Interviewer: This site on a phage tail assembly protein from Achromobacter poses a mixed chemical problem: a largely helical surface with greasy side chains, flanked by acids on one side and bases on the other. How does a 65-residue minibinder match all that?

The target sequence is: MSAKTITGKLSFGVEFDGQDHVEFELRLFTAGDNIAALMEVGPENGMRLSCAMLARALMRLGDIPKDALTYAFLAENLVDDDFDVLMLAQSELKKKLRLSSASSPTIGKPSPSLESTATASDVSGA

The starting binder is: SLKAEARRFTRVFAAGVRPKDPALADKAEKFLRYLLEDPDLDINYIAARLDMFKYEERKYGLPPQ

Predicted structure:
Amino acid sequence: MSAKTITGKLSFGVEFDGQDHVEFELRLFTAGDNIAALMEVGPENGMRLSCAMLARALMRLGDIPKDALTYAFLAENLVDDDFDVLMLAQSELKKKLRLSSASSPTIGKPSPSLESTATASDVSGA
Amino acid sequence: SLKAEARRFTRVFAAGVRPKDPALADKAEKFLRYLLEDPDLDINYIAARLDMFKYEERKYGLPPQ
């Protein structure tokens, strides 16, 4: 199980082998995804770059074989509105992970501080 | 920042393209709402849509910004 993915549904879906596929699982983009996408499609078109990055970050789209989820396939078959769905899923996953890392796994109320020296360092001393 | 540039560009673009393509104007206004309201909006998404709207500006012959 990948703890760092988001699942969702496309609005229109993608046709593959006569079936429409709508369910996706997506991980966050990495620097490596960006580098690989730049090498594959170049820097000139942000839509192409994003599609190439999505092809790498898309862990699943319905029952479509992972090896078929290429830049070329997405560029030809992903409805424009569904591009927004996937890119917004990136933003939602960042939000989930940010909120998850902000919550304390240790049981207990937030401590004010492990020490009381914080008030001496406010901007009024500067 | 790219986000601030995208907000400025998209607002003017949506108004300018509306007489020529109201559906595209609606799409641009929806994107502008994300730019204004979503603090986690992905920078690659912002870049991608900004590039496409700049292309559409040229395609429709709108004055460049």

Designer: Mainly with its third helix and the preceding loop. Every structure and binding verdict here is a computed prediction, not a measurement. Each mutant is compared with the parent, the best binder so far.

Interviewer: Take N44W with M52L. Binder Asn44 touches target Met53 and makes a backbone hydrogen bond with Ser50, while binder Met52 rests on target Met47. Is this predicted to be a better binder?

Designer: No, a far poorer one, with no reliable placement on the target. Tryptophan may be too bulky, or leucine too rigidly branched; the pair doesn't reveal which.

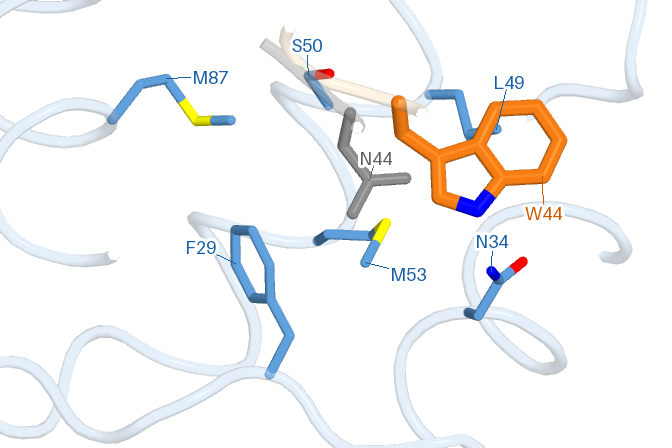
N44W near target Ser50 and Met53, with the old side chain gray, the new one orange and target residues blue. The close-ups each come from a single predicted structure, whose polar contacts are dashed; the text follows the consensus of the predictions, so the two can differ.

Interviewer: What do L41I and R49F do to the modelled complex? Binder Leu41 only grazes the target. Binder Arg49 lies against target Met47 and Phe83 and forms salt bridges with Asp80 and Asp84.

Designer: They weaken it greatly, leaving the pose uncertain. Phenylalanine could replace arginine's greasy stem but not its charge, a likely cost beside those acids.

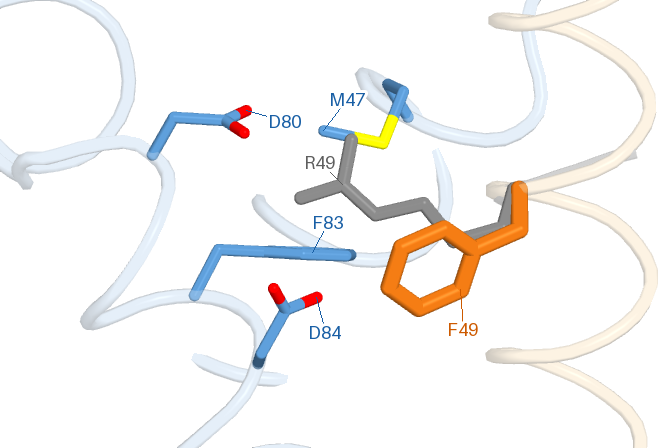
R49F overlaid on the parent's pose, near target Met47, Asp80, Phe83 and Asp84.

Interviewer: Are D40W and A48L tolerated? Binder Asp40 meets target Ser91 and Lys95 and pairs with Arg98. Binder Ala48 nestles against target Gly46, Met47 and Phe83.

Designer: No, much predicted affinity is lost. Trp40 gives up the salt bridge. Leu48 keeps alanine's neighbors, but binder Asn44 loses its contacts, suggesting that added bulk pries the helix away.

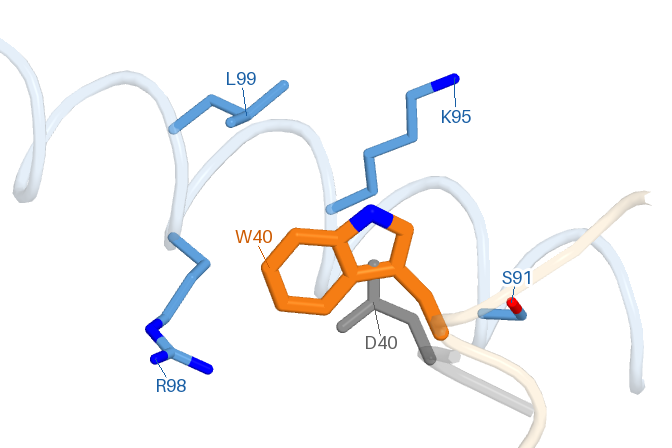
D40W beside target Ser91, Lys95 and Arg98.

Interviewer: Tell me if Y34F with D42I compromises predicted binding. Binder Tyr34 touches target Leu88. Binder Asp42 contacts target Phe29, Gln90 and Ser91 and pairs with Lys94.

Designer: Yes, it does. Phe34 still reaches target Leu88, though binder Tyr45 no longer does. Ile42 keeps aspartate's other contacts but cannot pair with the lysine, which may explain the drop.

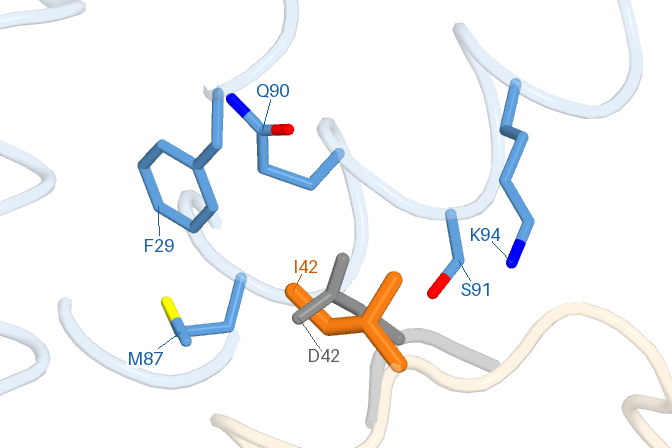
D42I among target Phe29, Gln90, Ser91 and Lys94.

Interviewer: Will D40I and Y45Q let the binder engage more strongly in the model? Binder Asp40 pairs with target Arg98. Binder Tyr45 spans target Phe83, Met87 and Leu88 and hydrogen-bonds to Asp84.

Designer: No, far less strongly, and no trustworthy complex emerges. Losing both a charge pair and a broad aromatic surface is plausibly too much.

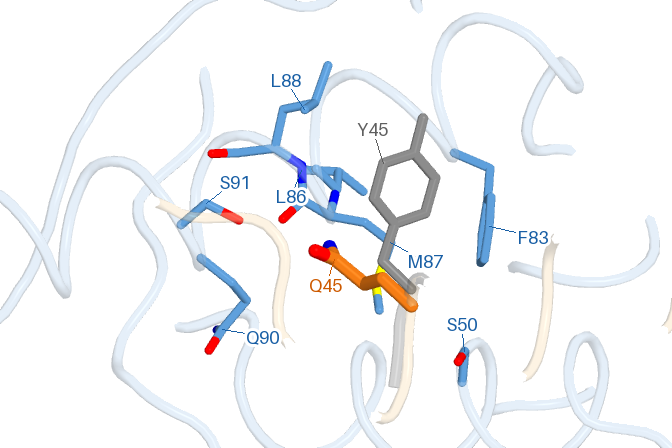
Y45Q overlaid on the parent's pose, near target Phe83, Met87 and Leu88.

Interviewer: Binder Lys27 pairs with target Asp80 and Asp81, and binder Asp51 hydrogen-bonds to the backbone of target Gly46. Do K27R and D51M make the binder less sticky?

Designer: Yes, much less by prediction, with no settled pose. Arginine preserves the charge, so I suspect methionine, a poor substitute for that hydrogen bond, but neither is tested alone.

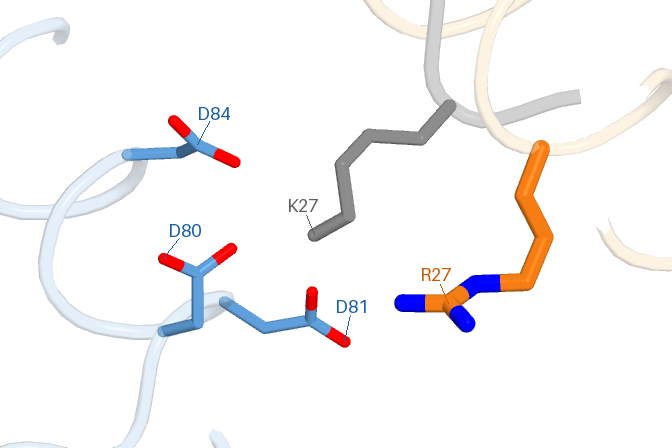
K27R overlaid on the parent's pose, near target Asp80, Asp81 and Asp84.

Interviewer: Is D38N with A48F a better binder? Binder Asp38 just brushes target Ser91, and Ala48 sits against target Gly46, Met47 and Phe83.

Designer: No, it is predicted to be far poorer. The binder shifts: Asn38 reaches target Leu88, Phe48 misses target Phe83, and binder Asn44 loses its hold. The ring probably doesn't fit alanine's space.

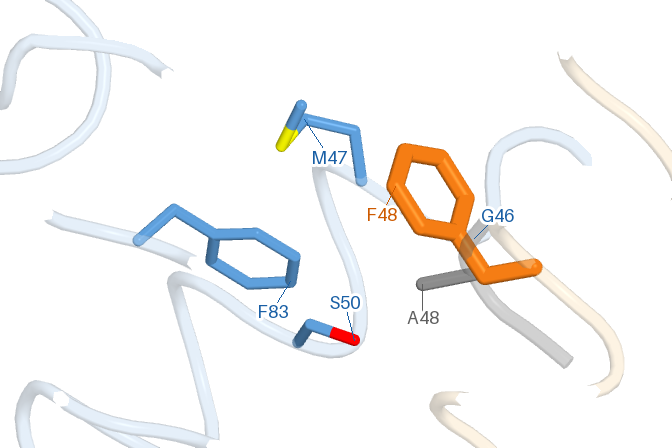
A48F beside target Gly46, Met47, Ser50 and Phe83.

Interviewer: What do A48Q and D51I do to the complex? Both of the old residues contact target Gly46, Ala48 by packing and Asp51 by hydrogen bonding.

Designer: They sharply weaken it in the prediction, and the docking becomes unreliable. Glutamine likely crowds a tight spot, while isoleucine's side chain cannot hydrogen-bond.

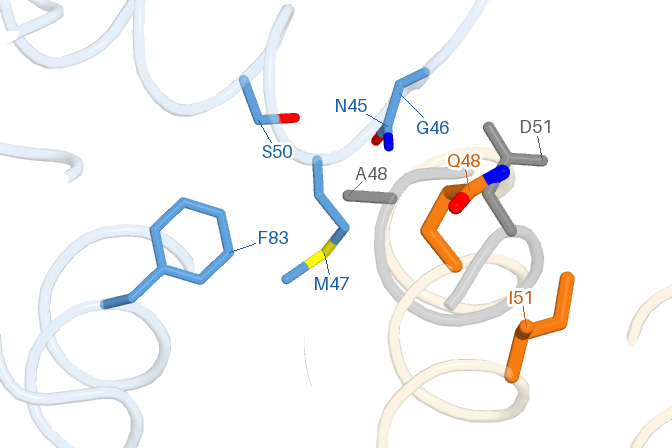
A48Q and D51I near target Asn45, Gly46, Met47 and Phe83.

Interviewer: Are Y34K and N44Y tolerated? Binder Tyr34 leans on target Leu88, and Asn44 on target Ser50 and Met53.

Designer: Yes, with predicted affinity about unchanged. Lys34 still touches Leu88. Tyr44 keeps the old contacts, reaches target Phe29 and hydrogen-bonds to target Asn34, so a ring can fit here. Binder Asp38 nears the like-charged target Glu92, perhaps offsetting the gains.

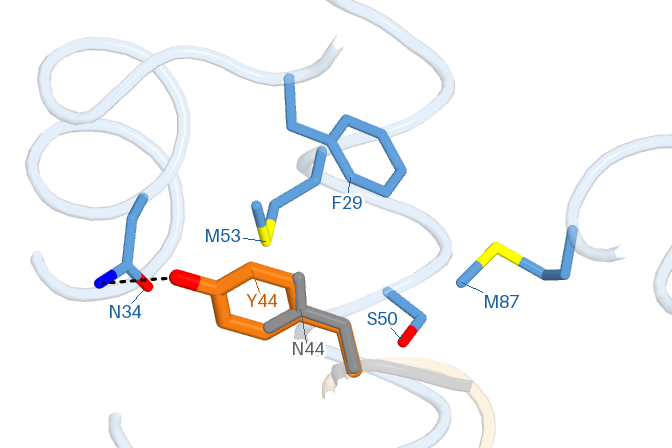
N44Y among target Phe29, Asn34, Ser50 and Met53.

Interviewer: Tell me if D40H with D42N compromises binding. These binder aspartates pair with target Arg98 and Lys94, respectively.

Designer: Yes, severely, according to the model. His40 retains only target Lys95, and Asn42 only Ser91. Both salt bridges vanish, suggesting that this basic patch needs charge rather than mere polarity.

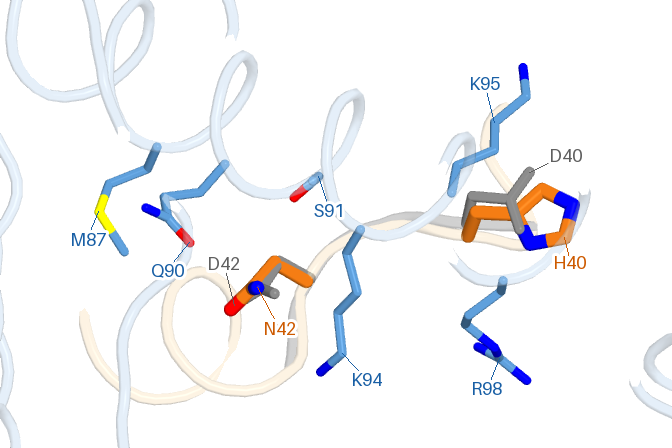
D40H and D42N near target Ser91, Lys94, Lys95 and Arg98, with the old binder overlaid on the new pose.

Interviewer: Will D51Y and M52W give stronger engagement? Binder Asp51 bonds to the target's Gly46 backbone, and Met52 touches target Met47.

Designer: No, far weaker engagement is predicted, without a credible pose. Adjacent rings may crowd the site, or the aspartate's hydrogen bond may be missed.

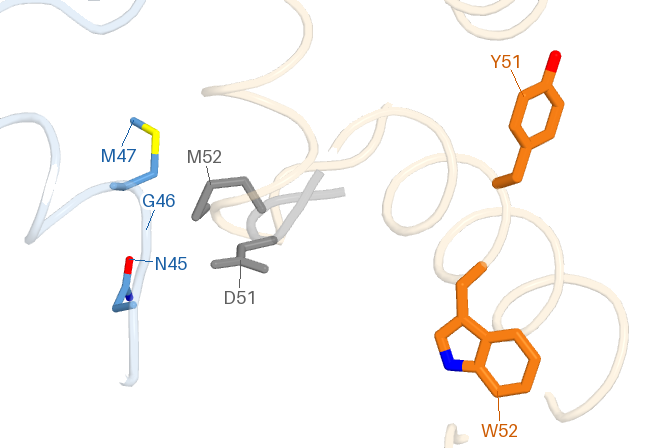
D51Y and M52W overlaid on the parent's pose, near target Asn45, Gly46 and Met47.

Interviewer: With D42N and R49E, is the binder less sticky? Its Asp42 pairs with target Lys94, and its Arg49 with target Asp80 and Asp84.

Designer: Yes, far less in the prediction, which finds no dependable arrangement. Glutamate would put negative charge beside acids, while asparagine surrenders the pairing with lysine.

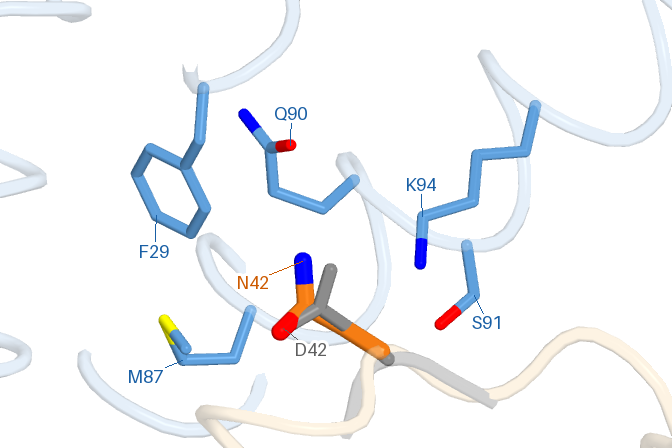
D42N overlaid on the parent's pose, near target Phe29, Gln90 and Lys94.

Interviewer: Is K3R with Q65N a better binder? Neither binder Lys3, in the first helix, nor the terminal Gln65 steadily touches the target.

Designer: Yes, it is predicted to be better, and it becomes the parent. The new residues make no steady contact either. Binder Asp38 gains a hydrogen bond to target Ser91 and a salt bridge with Lys95, while binder Asp42 loses its backbone bond to Ser91. The contacts don't explain how such remote mutations act.

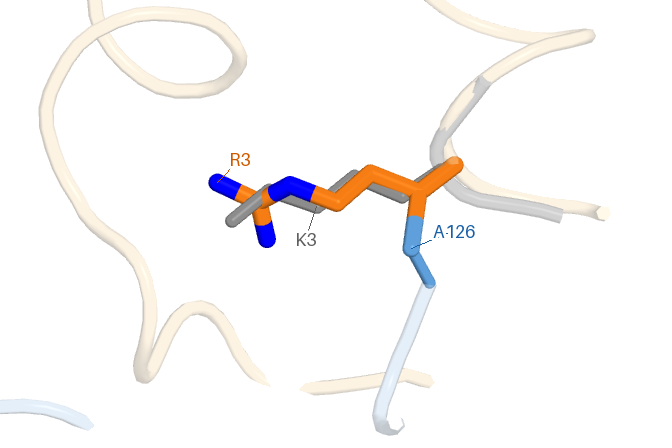
K3R with target Ala126.

Interviewer: What do D38N and I43E do to this complex? Binder Asp38 now holds target Ser91 and Lys95; binder Ile43 has no steady partner.

Designer: They weaken the modelled complex. Asn38 only skims the target, Glu43 finds no partner, and binder Lys27 loses salt bridges to target Asp81 and Asp84. Neutralizing Asp38 may loosen the fit, though Glu43 could contribute.

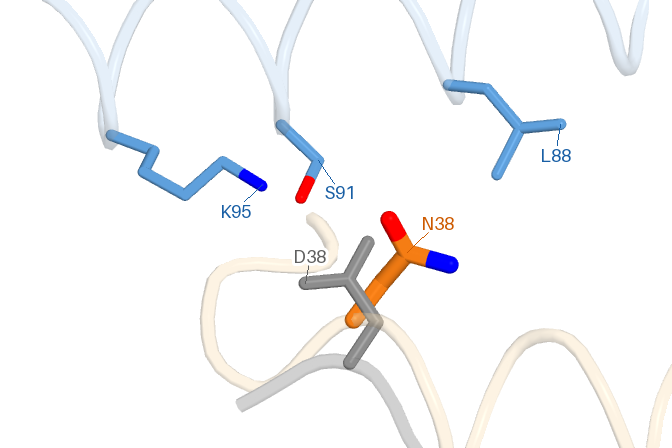
D38N near target Leu88, Ser91 and Lys95.

Interviewer: Are Y34D and D40N tolerated? Binder Tyr34 covers target Leu88, while Asp40 lies along target Ser91, Lys94 and Lys95 and pairs with Arg98.

Designer: No, predicted affinity falls. Asp34 hardly reaches the leucine, Asn40 makes a hydrogen bond to Arg98 in place of the salt bridge, and binder Asp38 lets go of Lys95. Both packing and charge attraction probably suffer.

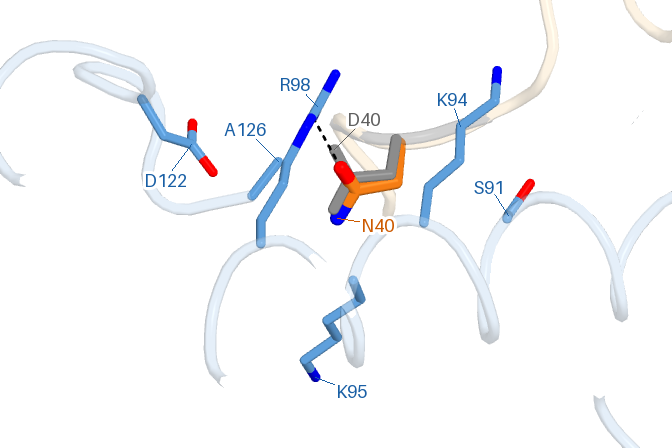
D40N near target Ser91, Lys94, Lys95 and Arg98.

Interviewer: Tell me if K27R with A48Q compromises binding. Binder Lys27 pairs with target Asp80, Asp81 and Asp84, and Ala48 still faces target Gly46, Met47 and Phe83.

Designer: Yes, predicted binding is badly compromised and the pose is unresolved. Every larger residue at 48 has accompanied a large loss, which suggests crowding, although Arg27 isn't cleared.

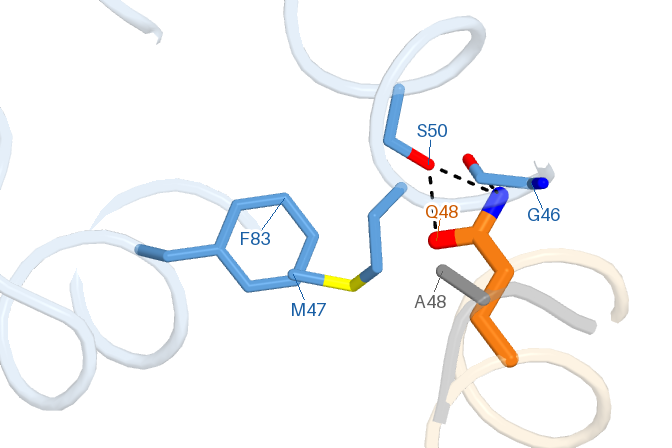
A48Q beside target Gly46, Met47, Ser50 and Phe83.

Interviewer: Will I43V and N44R strengthen engagement? Binder Ile43 makes no lasting contact, and Asn44 meets target Ser50 and Met53.

Designer: No, the predicted engagement is much weaker, with no convincing placement. Since tyrosine fits at 44, size alone is an unlikely cause. Arginine's charge may suit these uncharged neighbors poorly, or valine may destabilize the helix.

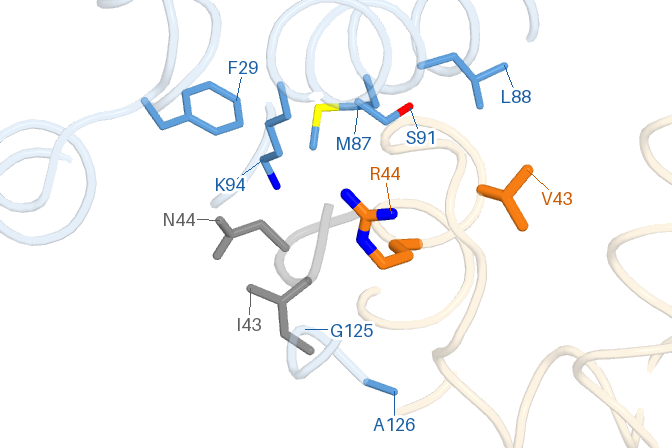
I43V and N44R overlaid on the parent's pose, near target Phe29, Met87 and Ser91.

Interviewer: Do Y34H and M52W make the binder less sticky? Its Tyr34 touches target Leu88, and its Met52 touches target Met47.

Designer: No, it is predicted to be stickier, and this mutant becomes the parent. His34 and Trp52 keep the same partners. Tryptophan may cover the methionine more fully, but the credit can't be divided. Its success here points toward D51Y as the trouble in their earlier pairing.

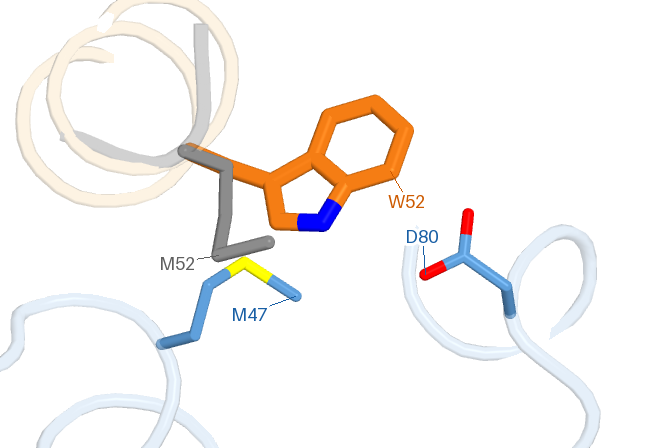
M52W near target Met47 and Asp80.

Interviewer: Is L36E with W52Y a better binder? Binder Leu36 has no steady target contact, and Trp52 rests on target Met47.

Designer: No, they are predicted to be on par, so the parent stays. Glu36 makes no steady contact and Tyr52 still meets Met47, suggesting that either ring serves. Binder Asp38 loses its salt bridge with target Lys95 without an evident penalty.

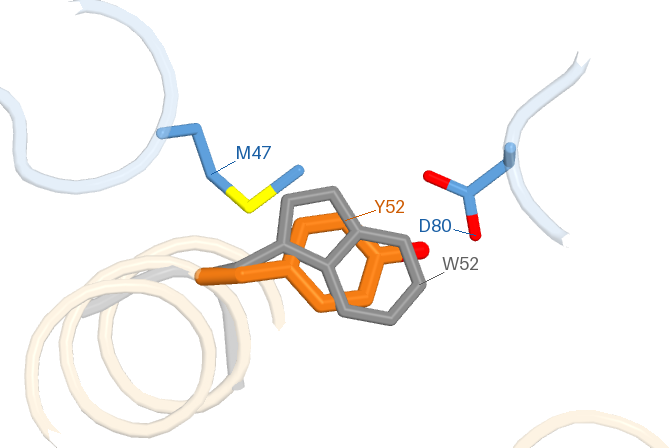
W52Y near target Met47 and Asp80.

Interviewer: Which design comes out best overall?

Designer: The one carrying K3R, Q65N, Y34H and M52W. It is predicted to bind better than the start, with a confidently modelled interface.

Its sequence is: SLRAEARRFTRVFAAGVRPKDPALADKAEKFLRHLLEDPDLDINYIAARLDWFKYEERKYGLPPN

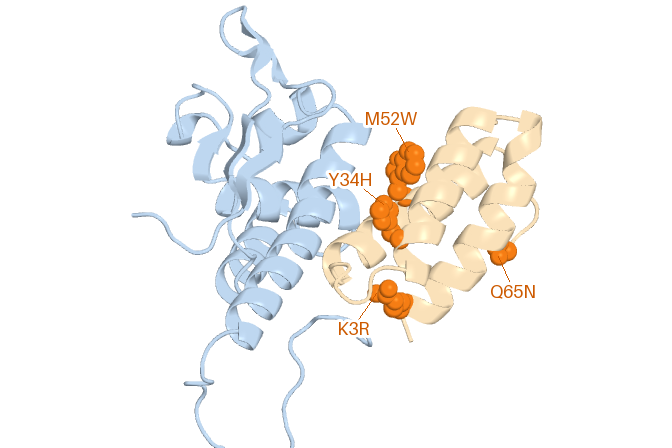
The final complex, with the target pale blue, the binder pale orange and side chains that differ from the start as orange spheres.

Interviewer: So what does this target want from a binder?

Designer: The predictions favor a close-fitting helix between complementary charges, though paired mutations make each assignment an inference. In the center, they favor binder Tyr45 across target Phe83, Met87 and Leu88, a small Ala48, Asp51 bonded to the target's Gly46 backbone, and an aromatic residue at 52 over target Met47. Binder Lys27 and Arg49 answer the acidic patch around target Asp80 and Asp84. Binder Asp40 and Asp42 answer target Arg98 and Lys94, with Asp38 a less consistent partner for Lys95.

There is some freedom at binder position 34, where several side chains reach target Leu88, and at 44, which accepts asparagine or tyrosine. The predictions argue against enlarging Ala48, stripping the ring from Tyr45, replacing Asp51 with a hydrophobic residue, or neutralizing or reversing the charges that flank the greasy center.